A tyrosine on a strand of the target lay at the centre of this site, where a strand and a helix of the binder both met it. The target was a VapC family toxin from a type II toxin-antitoxin system of Thiothrix lacustris, and the binder was a 75-residue minibinder.

Target sequence: MELSSIGKGIFYLDANAFIYALEAHPEFVGQVTALFEVIAATGSTSVTSELTLAECLVKPFEKQDVGSQMQYERHISPSEALLVIPVSRQILKDAAQLRAFFKNKCRIPSI

Starting binder sequence: SSSVLLIVVAFSPKSGLKLYPFPVGPIESEKQLIALVAIVAIIIAEKEEDEDEDEEEFVEELEEEFEELKKRLNQ

Computed backbone of the complex, before any changes:
């Protein structure tokens, strides 16, 4: 799907979207910038989860890079432009149950 | 009563920006949105542990899960 053909929607952003933007990836920073411009121009909502922050912080923690840690925490925070879904025990259990039911279509859990 | 478009954005080191549009039913509550996002987050985490080249399988898996979810929400 072409970026220029997308109207208003809900955009799920993975960790690489933030990594490539904040670290200015030499090959993909242009695509990431264009993505954010389309999201803004269409009035779209971005969503991600706190697991995205956890993934982004691994390398900065390994390198003891406090500057990068602070930048990821700043940009992966709830705002008007970004909904960051909390990870609760109940949400994870509900998601896992649905995934298990889907993977085992021949076996339906007891209701 | 209109469909909402959920666009899963993925970046691959090999192929760059990928956009996976999924028309979902109306999202009538924040709880529905949270459930959709949690499912996407888990599937992405599992695929990141694979080698790489299962993008077709990733898309098919997402499509199957969203279609099943739409059926349950409409029942």
């Amino acid at each position: 799907m072409e970026l220029s053909s997308i109207g208003k929607g809900i955009f799920y952003l993975d960790a690489n979207a933030f990594i490539y933007a904040l670290e200015a990836h030499p090959e993909f920073v242009g695509q990431v910038t264009a993505l954010f411009e389309v999201i803004a121009a269409t009035g779209s909502t971005s969503v991600t989860s706190e697991l995205t922050l956890a993934e982004c912080l691994v390398k900065p923690f390994e390198k003891q890079d406090v500057g990068s840690q602070m930048q990821y925490e700043r940009h992966i925070s709830p705002s008007e432009a970004l909904l960051v879904i909390p990870v609760s025990r109940q949400i994870l259990k509900d998601a896992a149950q649905l995934r298990a039911f889907f993977k085992n279509k021949c076996r339906i859990p007891s209701i | 009563s209109s469909s909402v478009l959920l666009i899963v954005v993925a970046f691959s080191p090999k192929s760059g920006l990928k956009l996976y549009p999924f028309p979902v039913g109306p999202i009538e509550s924040e709880k529905q949105l949270i459930a959709l996002v949690a499912i996407v987050a888990i599937i992405i985490a599992e695929k990141e542990e694979d080698e790489d080249e299962d993008e077709e399988e990733f898309v098919e898996e997402l499509e199957e899960e969203f279609e099943e979810l739409k059926k349950r929400l409409n029942q």

That tyrosine was Y12. The binder's first strand paired with the target backbone at I10 and Y12, and its first helix covered Y12 and ran on toward the target's I91, A95 and L98. Its second helix, rich in glutamate, faced the target's R99 and F102. The structures and binding effects described here, however plausible, were computed and not measured. Each variant was built on the running best and compared with it.

The first variant, E48R+E65A, was predicted to be neutral. In a binder loop, E48 had sat near the target's like-charged D14 and E55, and arginine formed a salt bridge with E55 instead. On the second helix, alanine kept position 65 against the target's F102 but gave up a salt bridge with R99. The gain and loss may have cancelled, and the starting design remained the running best.

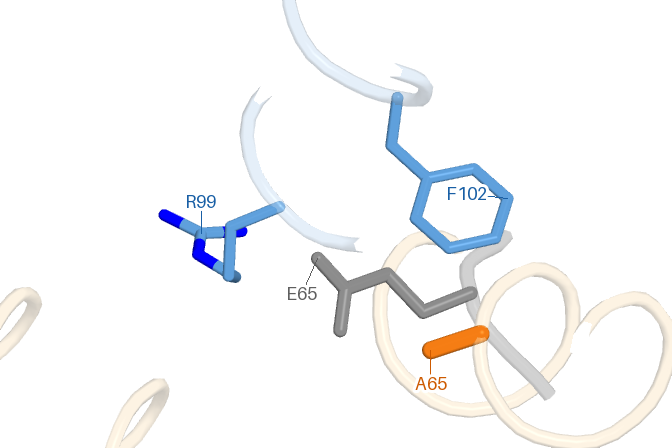
E65A is shown beside the target's R99 and F102, with the old side chain gray, the new one orange and target residues blue. Only one of the repeated predictions is pictured each time, with dashes for its possible hydrogen bonds; the text follows the consensus of the predictions, so the two can differ.

G16K+V37I was predicted to be deleterious and was dropped. Position 16, on the binder's second strand, only grazed the target's F28 and Q31 as either glycine or lysine. On the first helix, isoleucine met the same target residues as V37 had: Y12, V47 and I85. These unchanged contacts did not explain the result, and neither change could be blamed separately.

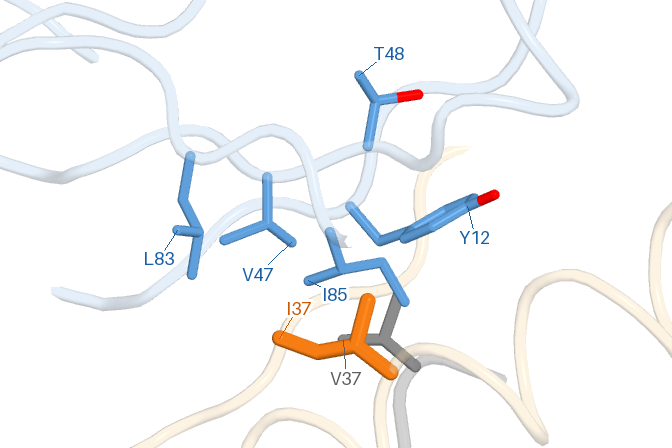
V37I is shown among the target's Y12, V47, T48, L83 and I85.

A10R, on the binder's first strand, was predicted to be beneficial and became the running best. Like alanine, arginine made only marginal contact with the target's D14. However, the binder's E48 no longer sat close to that aspartate, and the binder's F11 exchanged contact with the target's F28 for Q31. A positive charge may have suited this acidic neighbourhood even without a salt bridge.

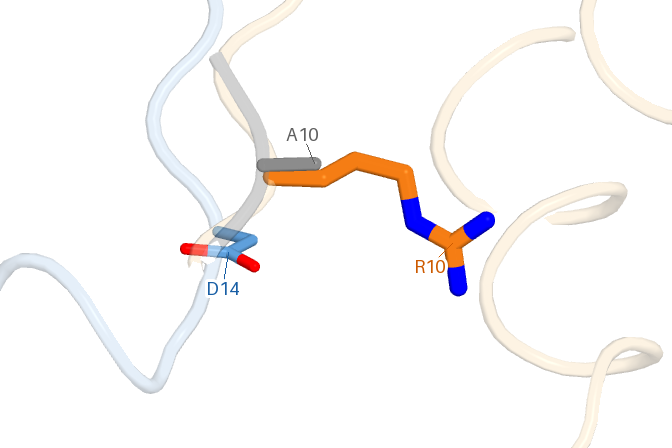
A10R is shown next to the target's D14.

Next came A38G in the first helix, which was predicted to be beneficial and was carried forward with R10. Alanine had lightly brushed the target's I91 and A95, and glycine brushed I85 and I91. Elsewhere, the binder's I42 gained packing against the target's V87 and L92, and its E64 formed a salt bridge with K105. Glycine usually costs helix stability, but removing the methyl group may have let this helix settle more closely into the hydrophobic surface.

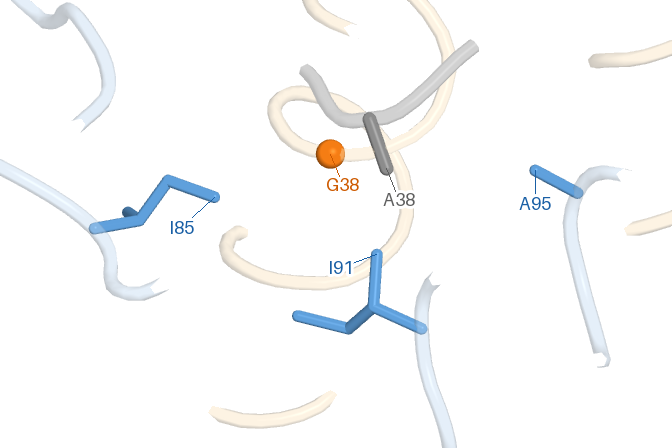
A38G is shown with the target's I85, I91 and A95.

On its own, E48R was predicted to be deleterious. The loop glutamate by then had no lasting contact with the target, whereas arginine lay against the target's E55 and formed a salt bridge with it. The binder's V9 also gained contact with the target's F11, but the bridge from the binder's E64 to K105 disappeared. The new charge pair apparently did not repay the adjustments elsewhere, and E48 was retained.

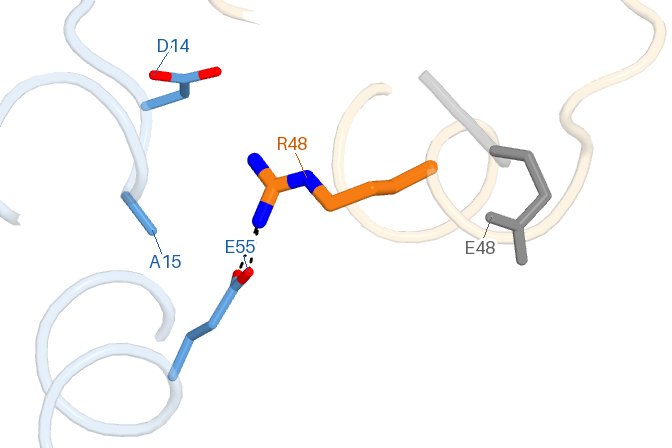
E48R is shown near the target's D14, A15 and E55.

The charge reversal E60K, on the second helix, was predicted to be neutral and was not adopted. Glutamate had rested against the target's F102, while lysine barely reached F102 and C106. Neither side chain formed a salt bridge, which suggested that the sign of the charge mattered little here.

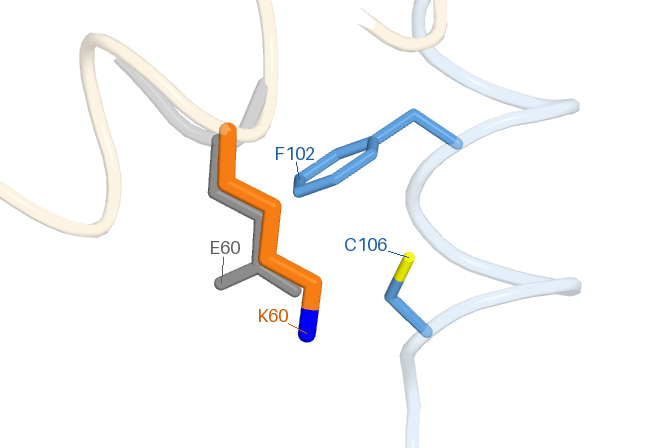
E60K is shown with the target's F102 and C106.

V40I added a carbon in the first helix and was predicted to be deleterious. Valine had packed against the target's Y12, but isoleucine held no consistent target contact. The binder also lost the bridge from E61 to the target's R99 and the packing of E65 against L98, although V9 gained the target's F11. The larger side chain probably fitted poorly beside the tyrosine, so valine stayed.

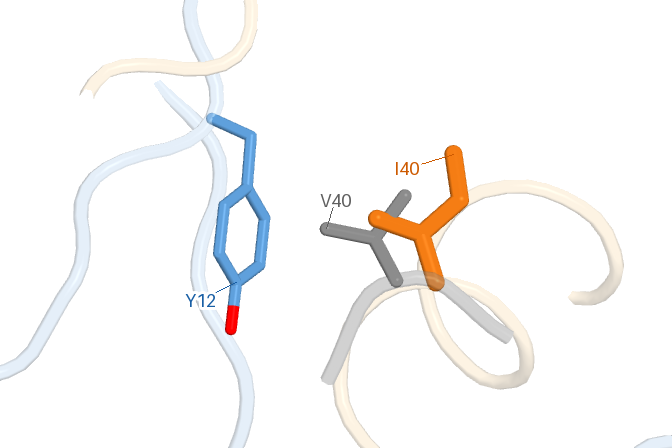
V40I is shown beside the target's Y12.

For E68I, on the second helix, the predicted effect was deleterious. Both side chains lay against the target's L98 and F101, so the more hydrophobic one found no new partner, and the binder's E61 lost its salt bridge with R99. The carbon stem of glutamate may already have covered this patch adequately, with branched isoleucine disturbing the helix. E68 was kept.

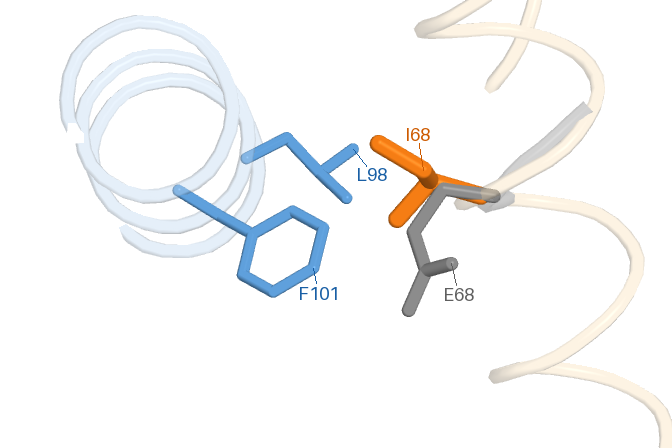
E68I is shown against the target's L98 and F101.

E61I, in the same helix, was predicted to be deleterious and was discarded. Glutamate had both paired with the target's R99 and leaned on F102, and isoleucine preserved only the latter contact. The binder's I42, E65 and L69 lost packing against the target's V87, F102 and L98, respectively. A new bridge from the binder's R72 to the target's D94 evidently did not compensate, pointing to a need for an acid at position 61.

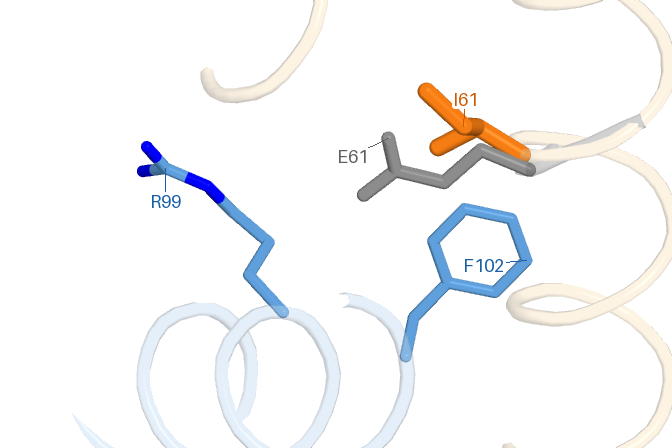
E61I is shown with the target's R99 and F102.

Back on the first strand, R10F was predicted to be deleterious. Phenylalanine, like arginine, scarcely touched the target's D14, but the binder's E48 moved near that like charge again. Despite some new packing elsewhere, the binder's F11 lost its backbone hydrogen bond to D14 and its contact with Q31, and I7 lost the target's G9. Since both alanine and phenylalanine fared worse than arginine, charge seemed more useful here than bulk, and R10 stayed.

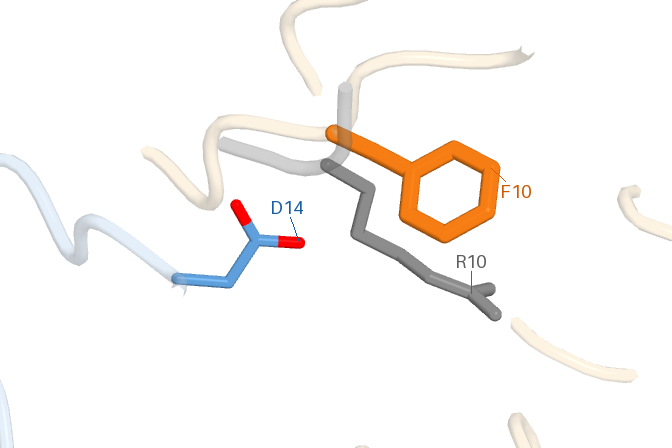
R10F is shown next to the target's D14.

A45F, in the first helix, was predicted to be neutral. Alanine had hardly reached the target's L51, and the aromatic ring packed against it. There was evidently room for a large group, but this extra hydrophobic contact brought no clear advantage, and the running best was unchanged.

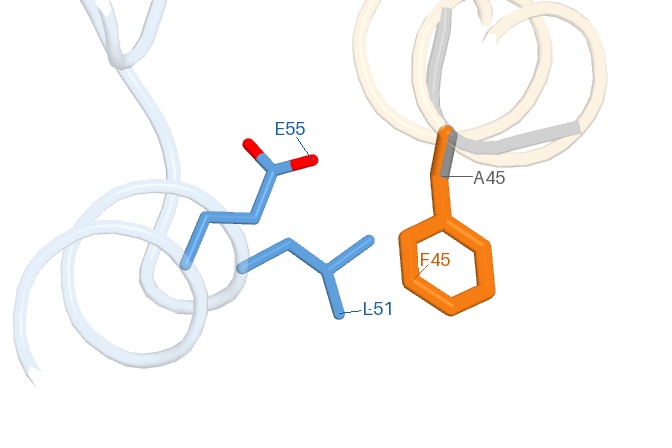
A45F is shown with the target's L51 and E55.

The pair P21M+E46K was predicted to be deleterious and was set aside. On the second strand, methionine touched the target's M1 just as proline had. On the first helix, lysine still lay against the target's R99 but replaced a salt bridge with a like charge. The binder's bridges from E61 to R99 and from E64 to K105 also vanished, as did the contact of E68 with L98. The charge reversal was the likelier cause, though it was never tested alone.

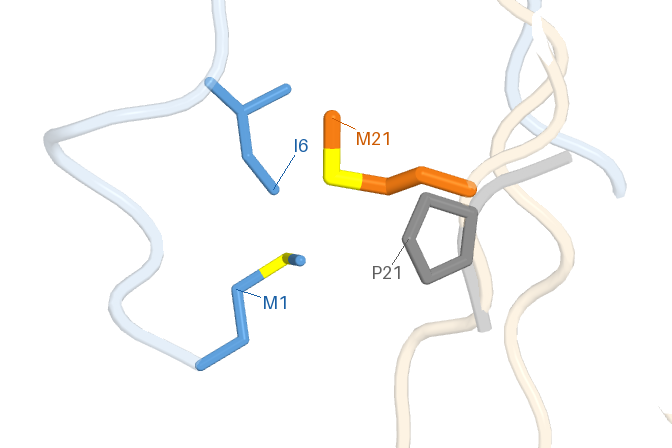
P21M is shown with the target's M1 and I6.

Late in the second helix, R72F was predicted to be deleterious. Arginine had skimmed the target's Q97, L98 and F101, whereas phenylalanine only approached D94. The binder's E68 came away from L98 and F101, and E65 from F102. The ring may have unsettled the helix without finding a hydrophobic seat of its own, and arginine was retained.

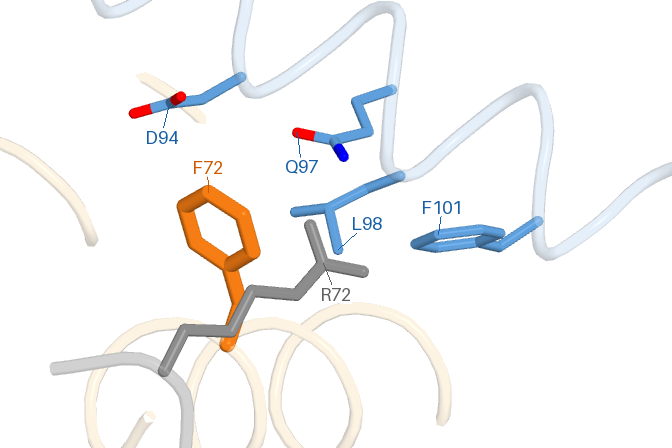
R72F is shown near the target's D94, Q97, L98 and F101.

E61R, a charge reversal in the second helix, was predicted to be deleterious and was not kept. Arginine maintained contact with the target's F102 but could not pair with R99, and a new contact between the binder's V9 and the target's F11 did not offset this. Isoleucine and arginine had now both kept F102 and lost the bridge, strengthening the inference that the negative charge was what mattered.

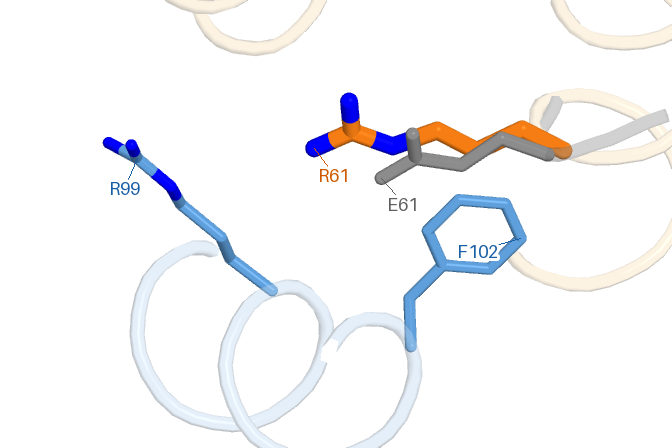
E61R is shown with the target's R99 and F102.

Two changes in the second helix, E60L+E65V, were together predicted to be beneficial, and both joined the running best. Leucine took over the contact that E60 had made with the target's F102. E65 had touched the target's L98, R99 and F102, while valine kept only L98. Nonpolar side chains probably suited these hydrophobic partners better than charges that formed no salt bridge in the running best. The credit could not be divided between them.

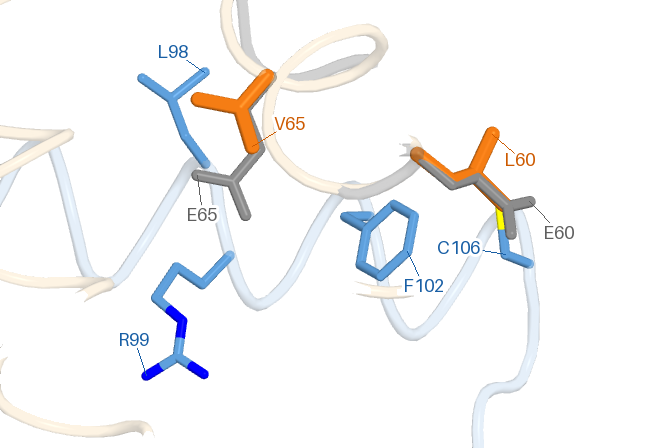
E60L and E65V are shown with the target's L98, R99, F102 and C106.

V40I+E48R was predicted to be deleterious and was dropped. Isoleucine in the first helix again lost the contact valine had made with the target's Y12, and the loop arginine, like glutamate, found no stable partner. Some packing was gained elsewhere, but the binder's F11 lost its hydrogen bond to the target's D14, I7 lost G9, and I34 lost I91. The result agreed with those of the two changes tested singly.

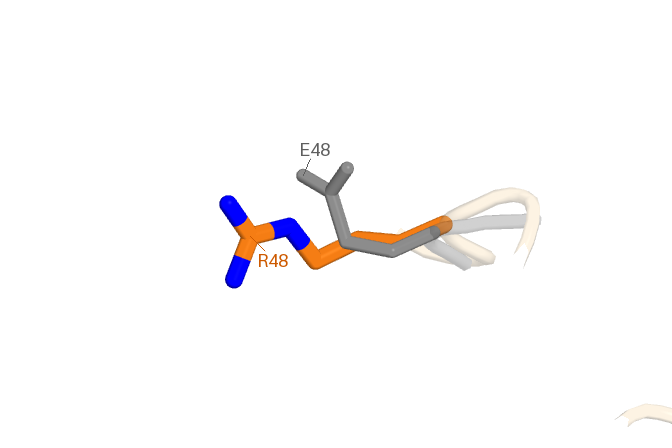
E48R is shown with no target residue close enough to be drawn.

With I44V+E48R, the predicted effect was neutral. The shorter valine in the first helix still packed against the target's Y12, and the loop arginine gained packing and a salt bridge with E55, while the binder's I34 lost the target's I91. Once more, a bridge to E55 came without an overall gain, and neither change was adopted.

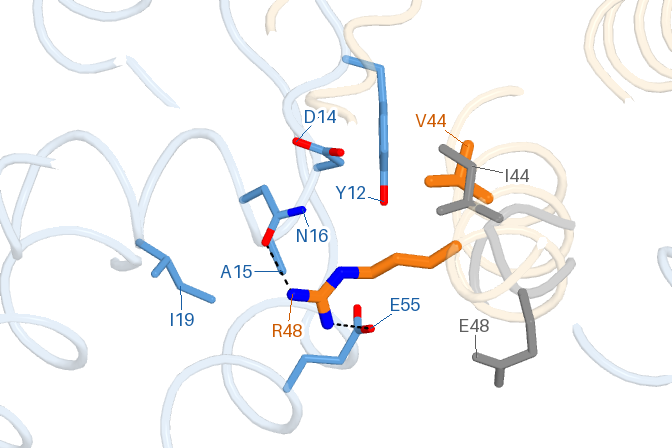
I44V and E48R are shown near the target's Y12, D14, A15, N16, I19 and E55, with the old binder laid onto the new pose.

The best design overall was A10R+A38G+E60L+E65V. It was predicted to be far better than the starting design, and its interface was modelled with confidence.

Final binder sequence: SSSVLLIVVRFSPKSGLKLYPFPVGPIESEKQLIALVGIVAIIIAEKEEDEDEDEEEFVLELEEVFEELKKRLNQ

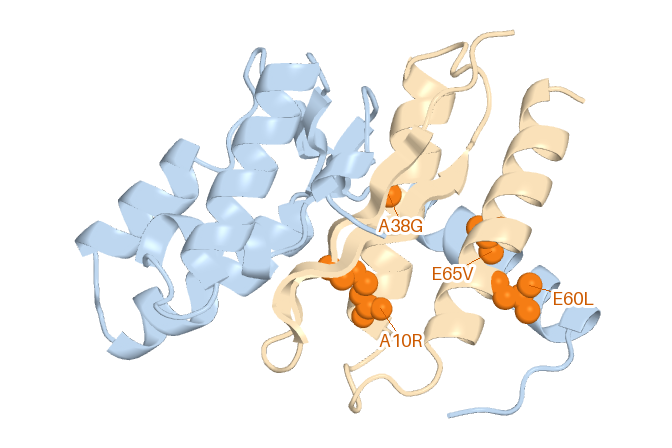
The whole final complex is shown with the target pale blue, the binder pale orange and the side chains that differ from the start as orange spheres.

Taken together, the predictions favored a binder that paired its first strand with the target's I10 and Y12 and surrounded the tyrosine with compact nonpolar side chains at binder positions 37, 40, 41 and 44. Valine was preferred to isoleucine at 40. The binder's I7, V9 and F11 supplied hydrophobic packing along the strand, though they were never varied. Arginine was favored at binder position 10, near the target's D14, and glycine at 38, with I42 packed against the target's V87, I91, L92 and A95.

Around the target's R99, the predictions favored an acid at binder position 61 and, less certainly, at 46, while E64 paired with K105. The target's L98 and F102 were best served by the binder's V65 and L60 taken together, with E68 and R72 left in place. The predictions argued against removing or reversing the charge at 61, placing phenylalanine at 10 or 72, or using isoleucine at 68. Reaching for the target's E55 or L51 offered no predicted gain.